# Reading the interface between a minibinder and KaiA

The starting design is a 93-residue, three-helix minibinder set against KaiA, a cyanobacterial circadian clock protein.

Target: MTQEVDQQILLQQLKSDYRQILLSYFTTDKALKEKIDKFINAVFCANIPVPEIIEIHMELIDEFSKQLRLEGRGDETLMDYRLTLIDILAHLCEAYRGAIFK

Starting binder: QSNFLGWTIKEKYNKAKEILEYLKDLKKKGFFPEDKEDKKYQEELFDYIYKAAEKAKKVFEVLENGESSEKEIKKAKKEYIKAVDEFVKFANQ

Predicted starting complex, target first:
Amino acid sequence: MTQEVDQQILLQQLKSDYRQILLSYFTTDKALKEKIDKFINAVFCANIPVPEIIEIHMELIDEFSKQLRLEGRGDETLMDYRLTLIDILAHLCEAYRGAIFK
Amino acid sequence: QSNFLGWTIKEKYNKAKEILEYLKDLKKKGFFPEDKEDKKYQEELFDYIYKAAEKAKKVFEVLENGESSEKEIKKAKKEYIKAVDEFVKFANQ
């Protein structure tokens, strides 16, 4: 019971962090690398399964697509965010590699 | 301006190239072999991510090339979306 609440709090924090990555990804935000590194470290240290990362991504993209359509922008942005997912998961692969070879 | 967002297609292409080169370097260093517990899953996951990165590079290359046909663009987009869908399906099993 307490562990399930702690896990849900962690997943909400991770979703918030990922949202900031998405908002920054195709911008000139100089802190993007730090945001990605923070997210990867949190995911790796908490042993978050890849399917949960994908779920976070898909939930946020669904939210963004609805907002972008209301503003009259957006269909190519959805294709672009697949690139963000690939980038994040590539960084996660590097973290796993580091753990294996230590 | 300050809230204006958007990389050019060339910038997206360059990012896809960067990701693919990063993955090529990881492949040379190896995900190995000495820890057998989930080695197969990690190697297959890497292969799916690598394939998706290749298709991402191709999509933005084709879009950046002013001589690409509409048919070539549509095919590249379809292959990219399919590669990501296959990766997601594999990761979720």
């Amino acid at each position: 019971m307490t562990q399930e609440v702690d896990q849900q709090i962690l997943l909400q924090q991770l979703k918030s962090d990922y949202r900031q990555i998405l908002l920054s990804y195709f911008t000139t935000d100089k802190a993007l690398k730090e945001k990605i590194d923070k997210f990867i470290n949190a995911v790796f240290c908490a042993n978050i399964p890849v399917p949960e990362i994908i779920e976070i991504h898909m939930e946020l993209i669904d939210e963004f697509s609805k907002q972008l359509r209301l503003e009259g922008r957006g269909d190519e942005t959805l294709m672009d965010y697949r690139l963000t997912l690939i980038d994040i998961l590539a960084h996660l692969c590097e973290a796993y590699r580091g753990a294996i070879f230590k | 301006q300050s809230n204006f967002l958007g990389w050019t297609i060339k910038e997206k292409y360059n990012k896809a190239k960067e990701i693919l080169e990063y993955l090529k370097d990881l492949k040379k260093k190896g995900f190995f072999p000495e820890d057998k517990e989930d080695k197969k899953y990690q190697e297959e996951l890497f292969d799916y991510i690598y394939k998706a990165a290749e298709k991402a590079k191709k999509v933005f290359e084709v879009l950046e090339n002013g001589e690409s046909s509409e048919k070539e663009i549509k095919k590249a987009k379809k292959e990219y979306i399919k590669a990501v869908d296959e990766f997601v399906k594999f990761a979720n099993q």

The binder's opening loop lies along target Y25 to T27. Its first helix follows the target from D80 to R97, while its second and third meet target M79, R82, I86 and L89. All structures and outcomes here come from a prediction model, and real binding may differ.

Mutations always refer to the binder. Each trial is compared with the parent sequence, the best design up to that point.

## Trial 1

Q: What does I19M+F32N do?

A: The variant is predicted to bind worse, so the parent stays. On helix 1, M19 keeps isoleucine's contacts with target L83 and D87 and adds I86. In the following loop, N32 grazes target R97 instead of I100 and F101. The added contact does not explain the decline.

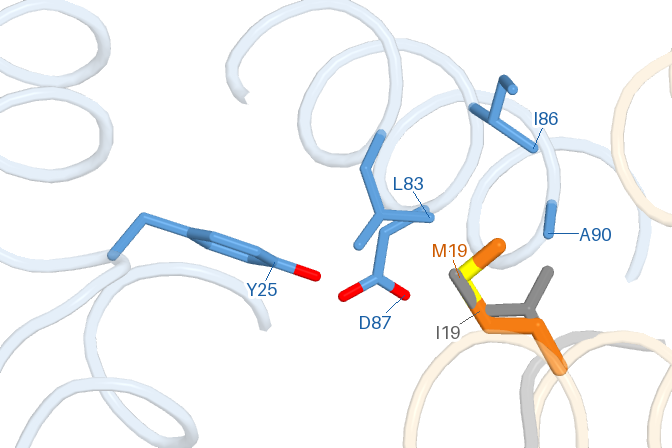
I19M beside target L83, I86 and D87, with the old side chain gray, the new one orange and target residues blue. In every panel, a dashed line is a polar contact in that particular model; a bond that most other predictions lack is treated as absent in the text.

## Trial 2

Q: How does K29W+A53I fare?

A: It is predicted to bind far worse and is dropped. K29 on helix 1 rests against target R97 in the parent, and A53 on helix 2 skims target I86. The variant cannot be placed reliably; either larger side chain might cause crowding.

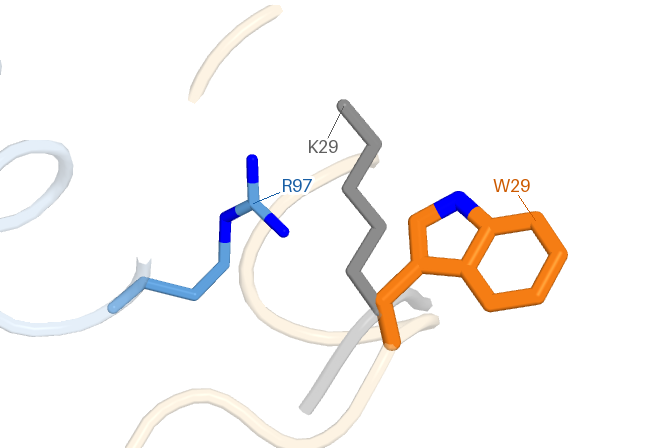
K29W with target R97.

## Trial 3

Q: What follows from A52V+F87Y?

A: Much weaker binding is predicted, and the parent stands. A52 on helix 2 normally meets target I86, and F87 on helix 3 meets target L85 and L89. The variant's placement is uncertain, perhaps because this greasy patch accommodates extra bulk or a hydroxyl poorly.

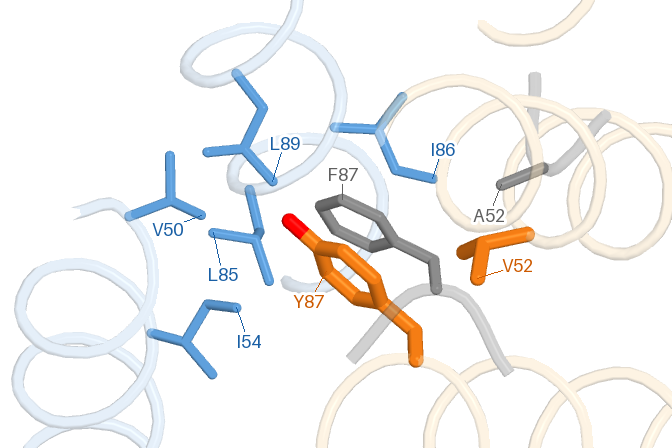
F87Y and A52V near target L85, I86 and L89.

## Trial 4

Q: What happens with K12Y+K15Y?

A: This pair is predicted to bind far more weakly and is discarded. On the parent's helix 1, K12 touches target F26 and forms a salt bridge with target D80, while K15 contacts target L83. Tyrosine cannot supply that charge pairing, and no dependable binding arrangement emerges.

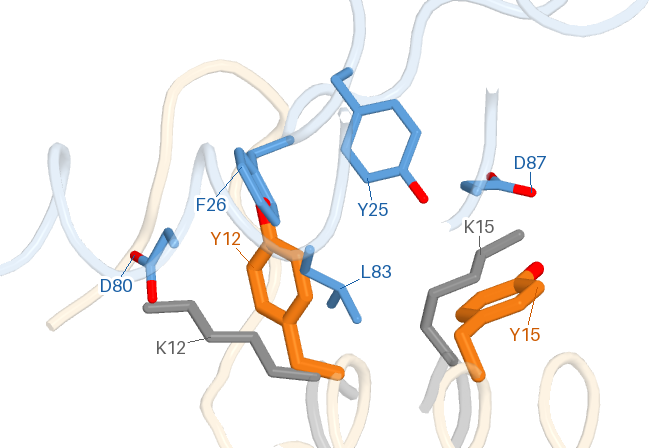
K15Y and K12Y, overlaid on the parent's pose, near target F26, D80 and L83.

## Trial 5

Q: How does A53S+F60L compare?

A: Predicted binding is far worse, so neither is kept. Both helix 2 residues start with only light contacts, A53 with target I86 and F60 with target M79, D80 and L83. These hardly explain why the variant finds no convincing position.

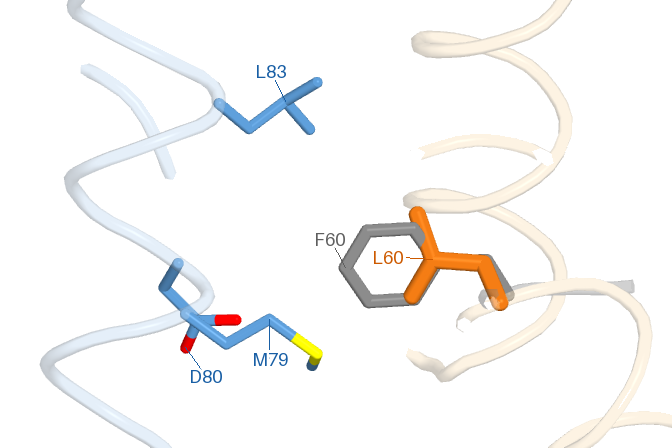
F60L near target M79, D80 and L83.

## Trial 6

Q: What comes of L5F+L26E?

A: The design is predicted to bind more weakly and is set aside. In the opening loop, F5, like leucine, only brushes target F26. On helix 1, L26 lies against target E94 and R97; glutamate gains a salt bridge to R97 but brings negative charge beside E94, possibly offsetting the gain.

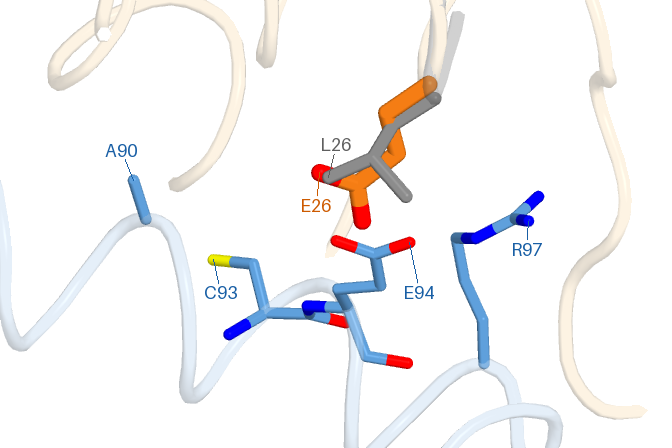
L26E with target E94 and R97.

## Trial 7

Q: What is the effect of K12E+K29I?

A: Binding is predicted to be much worse, leaving the parent in place. On helix 1, E12 reverses the charge that pairs with target D80, and I29 replaces the lysine beside target R97. Repulsion from D80 is plausible, but the modelled complex is too uncertain to confirm it.

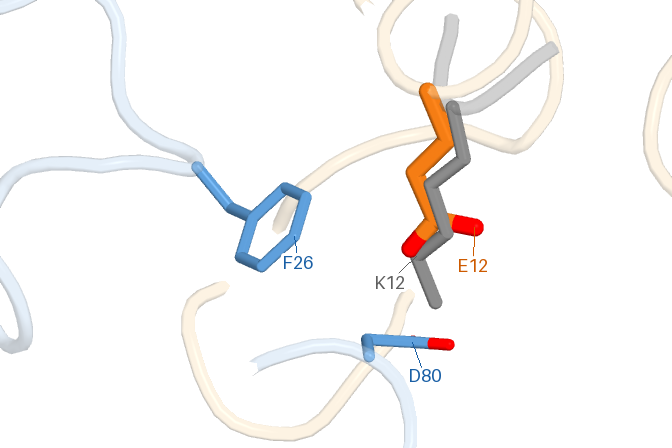
K12E with target F26 and D80.

## Trial 8

Q: How does K15Y+N92M perform?

A: It is predicted to bind worse and is not retained. Y15 trades lysine's contact with target L83 for packing and hydrogen bonds with target Y25 and D87. On helix 3, M92 extends a faint contact with target P51 to include I54 and E55. These richer contacts leave the result unexplained.

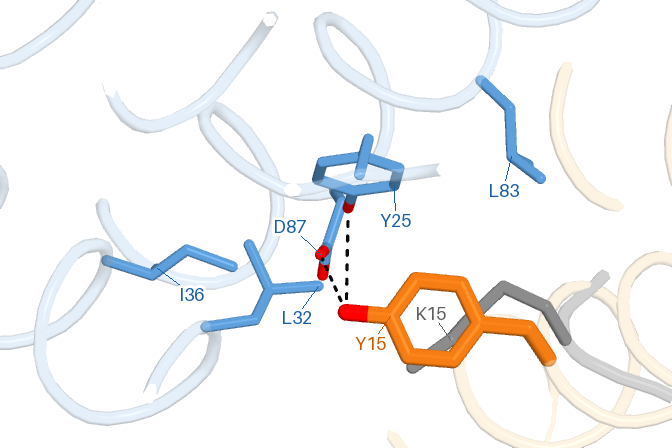
K15Y near target Y25, L83 and D87.

## Trial 9

Q: Where does K12S+L26H lead?

A: The variant is predicted to bind much more weakly, and the parent remains. Short, neutral S12 loses the salt bridge to target D80 and the contact with target F26. H26 hydrogen-bonds to target E94 and touches C93 and R97. All three K12 replacements accompany large declines, suggesting that lysine matters, though none is tested alone.

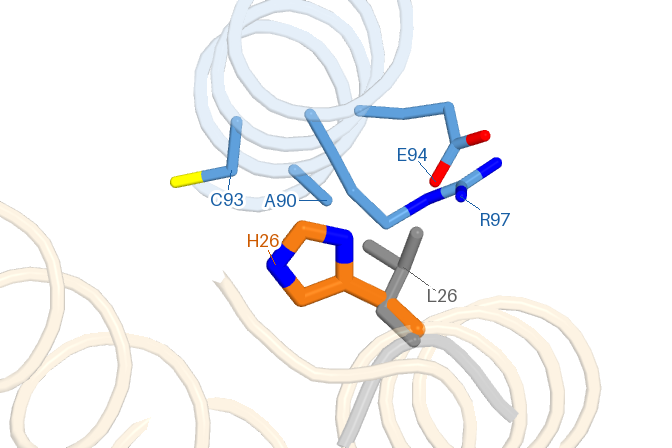
L26H with target C93, E94 and R97.

## Trial 10

Q: What does L26M+F60V change?

A: Weaker binding is predicted, so both are dropped. M26 adds target C93 to leucine's contacts with E94 and R97. The smaller V60 loses phenylalanine's light touch on target M79, D80 and L83, which may outweigh that addition.

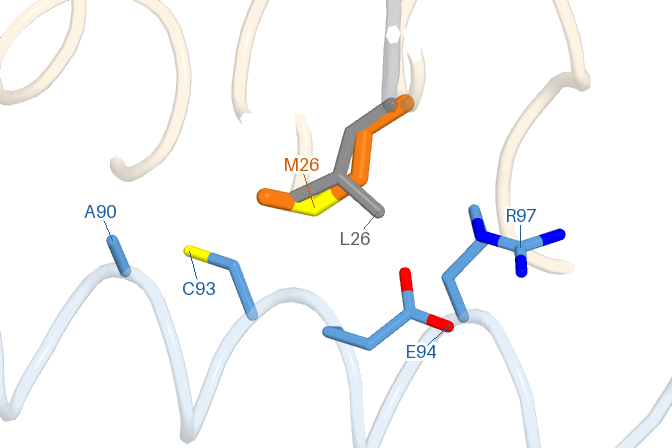
L26M with target C93, E94 and R97.

## Trial 11

Q: What results from L63V+F87Y?

A: This variant is predicted to bind far worse and is rejected. On helix 2, V63 loses leucine's marginal contact with target M79. Y87 keeps target L89 but exchanges L85 for I54, and the binder shifts. Together with trial 3, this suggests that a hydroxyl suits the nonpolar patch poorly.

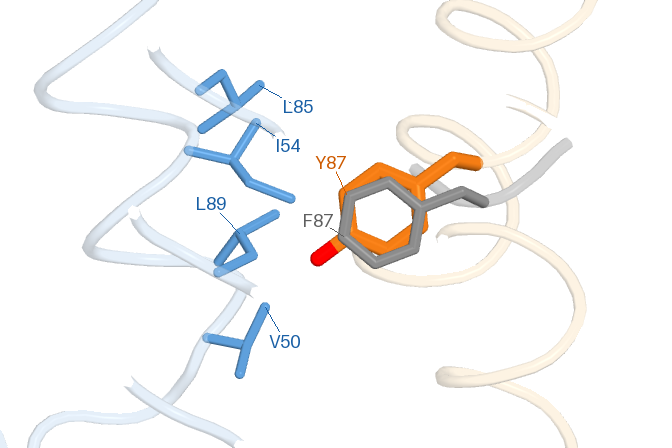
F87Y near target I54, L85 and L89.

## Trial 12

Q: How does L5S+F60Y fare?

A: It is predicted to bind better and becomes the parent sequence. S5 gives up leucine's fleeting contacts around target F26. Y60 firms up the contact with target M79 and hydrogen-bonds to target D80, while binder F4 now reaches target T77. Tyrosine's ring and hydroxyl plausibly suit this mixed surface, although L5S may contribute.

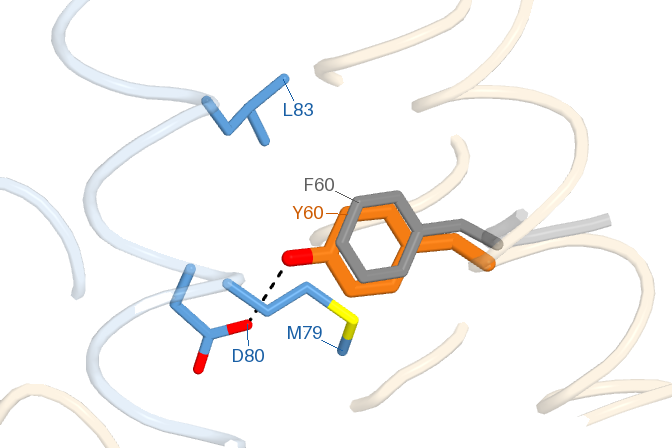
F60Y with target M79, D80 and L83.

## Trial 13

Q: What happens with F4I+V59E?

A: Far weaker binding is predicted, and neither carries forward. In the parent, loop residue F4 sits against target L68 and T77, and V59 on helix 2 against target M79. The variant has no reliable placement, possibly from losing the ring or putting charge beside methionine.

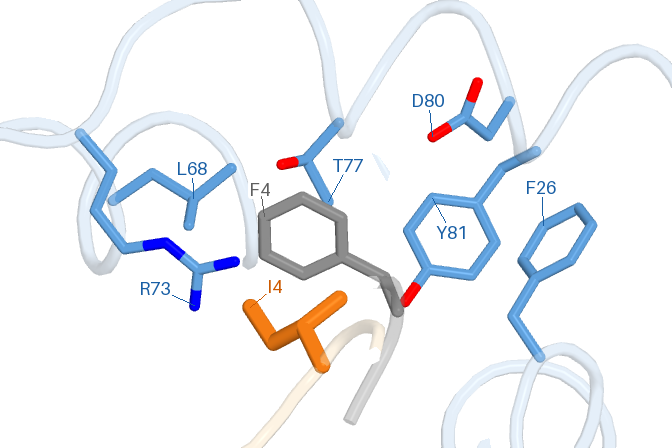
F4I near target L68 and T77.

## Trial 14

Q: How does L45D+I81R compare?

A: The pair is predicted to bind much worse and is discarded. L45 on helix 2 normally contacts target V50, and I81 on helix 3 grazes target R82. Aspartate beside a hydrophobic residue or arginine beside another arginine could explain why the model cannot settle on a position.

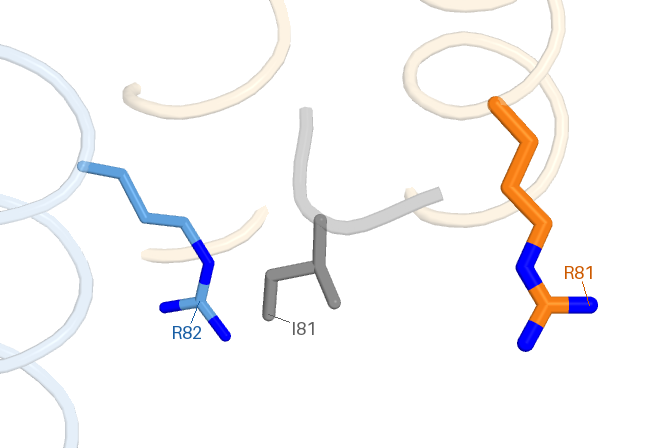
I81R, overlaid on the parent's pose, near target R82.

## Trial 15

Q: What does Y22M+L63A do?

A: Predicted binding is about the same, so the parent is kept. On helix 1, M22 retains target A90 and E94 but loses tyrosine's H91 contact and hydrogen bond to E94. A63 no longer reaches target M79. Apparently these interactions are not essential.

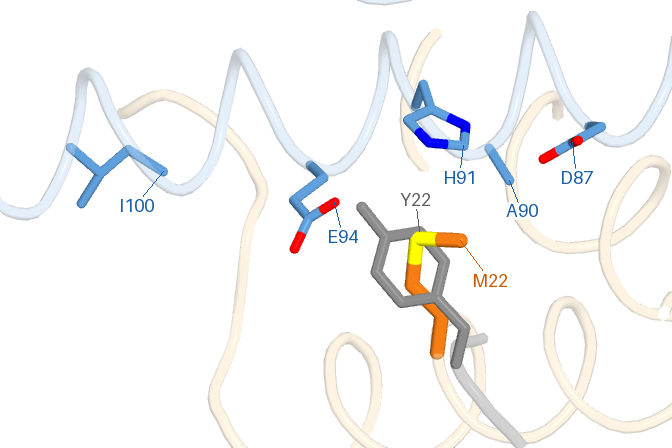
Y22M near target A90, H91 and E94.

## Trial 16

Q: What follows from F46K+V59K?

A: The design is predicted to bind far more weakly and is dropped. On the parent's helix 2, F46 skims target C93 and V59 meets target M79. The variant's position is unresolved. With trial 13, this hints that position 59 tolerates neither charge, though both trials carry a second mutation.

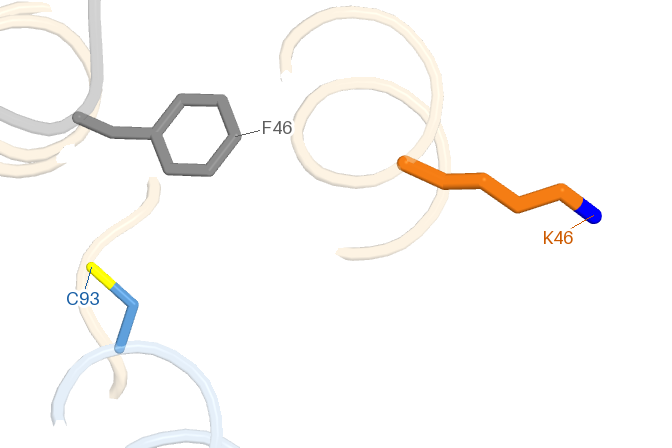
F46K, overlaid on the parent's pose, near target C93.

## Trial 17

Q: What is the effect of S2P+L26I?

A: The variant is predicted to bind more tightly and becomes the parent sequence. Position 2, in the opening loop, makes no lasting target contact before or after. I26 touches target C93 and E94, as leucine does in the parent. Binder F4 gains target F64, while binder Y22 loses its hydrogen bond to target E94. The cause is unclear; proline might stiffen the loop.

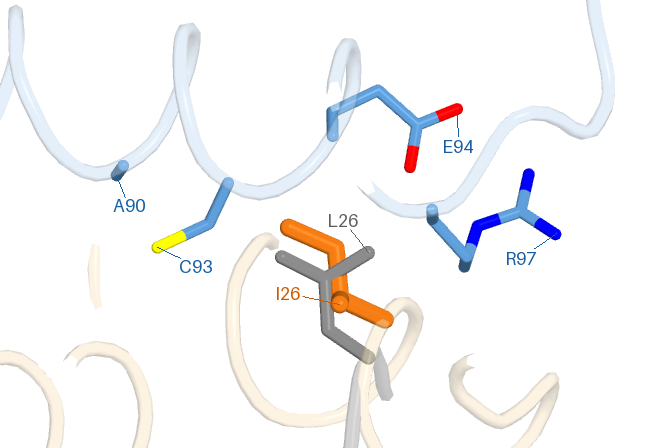
L26I with target C93, E94 and R97.

## Trial 18

Q: How does W7L+E34L perform?

A: Little change in binding is predicted, and the parent stays. In the opening loop, L7 loses tryptophan's packing with target Y25 but contacts F26 and T27, with a backbone hydrogen bond to F26. Loop residue L34 brushes target I100, where glutamate makes no lasting contact. Backbone pairing may matter more here than the large ring.

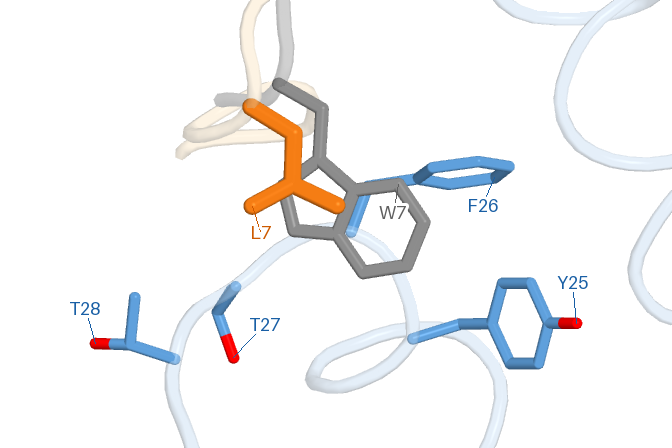
W7L with target Y25, F26 and T27.

## What KaiA wants from a binder

The best design, from trial 17, carries S2P+L5S+L26I+F60Y. It is predicted to bind far better than the start, with a confidently modelled interface.

Final binder: QPNFSGWTIKEKYNKAKEILEYLKDIKKKGFFPEDKEDKKYQEELFDYIYKAAEKAKKVYEVLENGESSEKEIKKAKKEYIKAVDEFVKFANQ

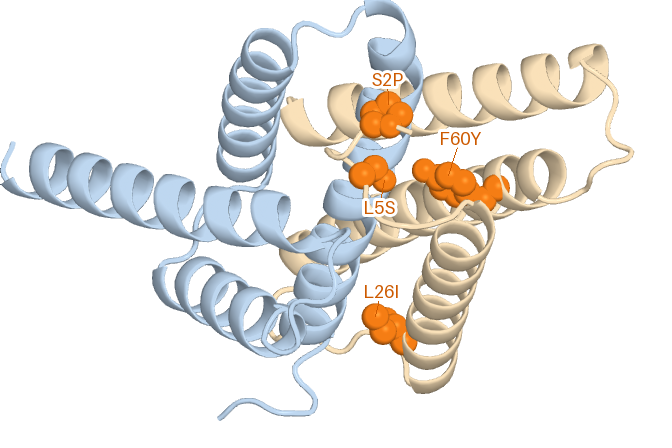
The final complex, with the target pale blue, the binder pale orange and side chains that differ from the start as orange spheres.

The predictions favor polar partners around target D80: binder K12 forms a salt bridge, while Y60 and, in the final model, S5 supply hydrogen bonds. The opening loop pairs its backbone with target F26 and sets F4 against target F64, L68 and Y81.

Elsewhere they favor fitted nonpolar side chains: binder I19 at target L83, I26 at C93, A52 at I86, V59 at M79, and F87 at L85 and L89. Binder positions 7 and 22 appear more forgiving.

The predictions argue against replacing K12, shrinking position 60, adding a hydroxyl at 87, or placing charge at 45, 46 or 59. Because every trial pairs two mutations, these preferences remain inferences, and extra contacts alone do not ensure better predicted binding.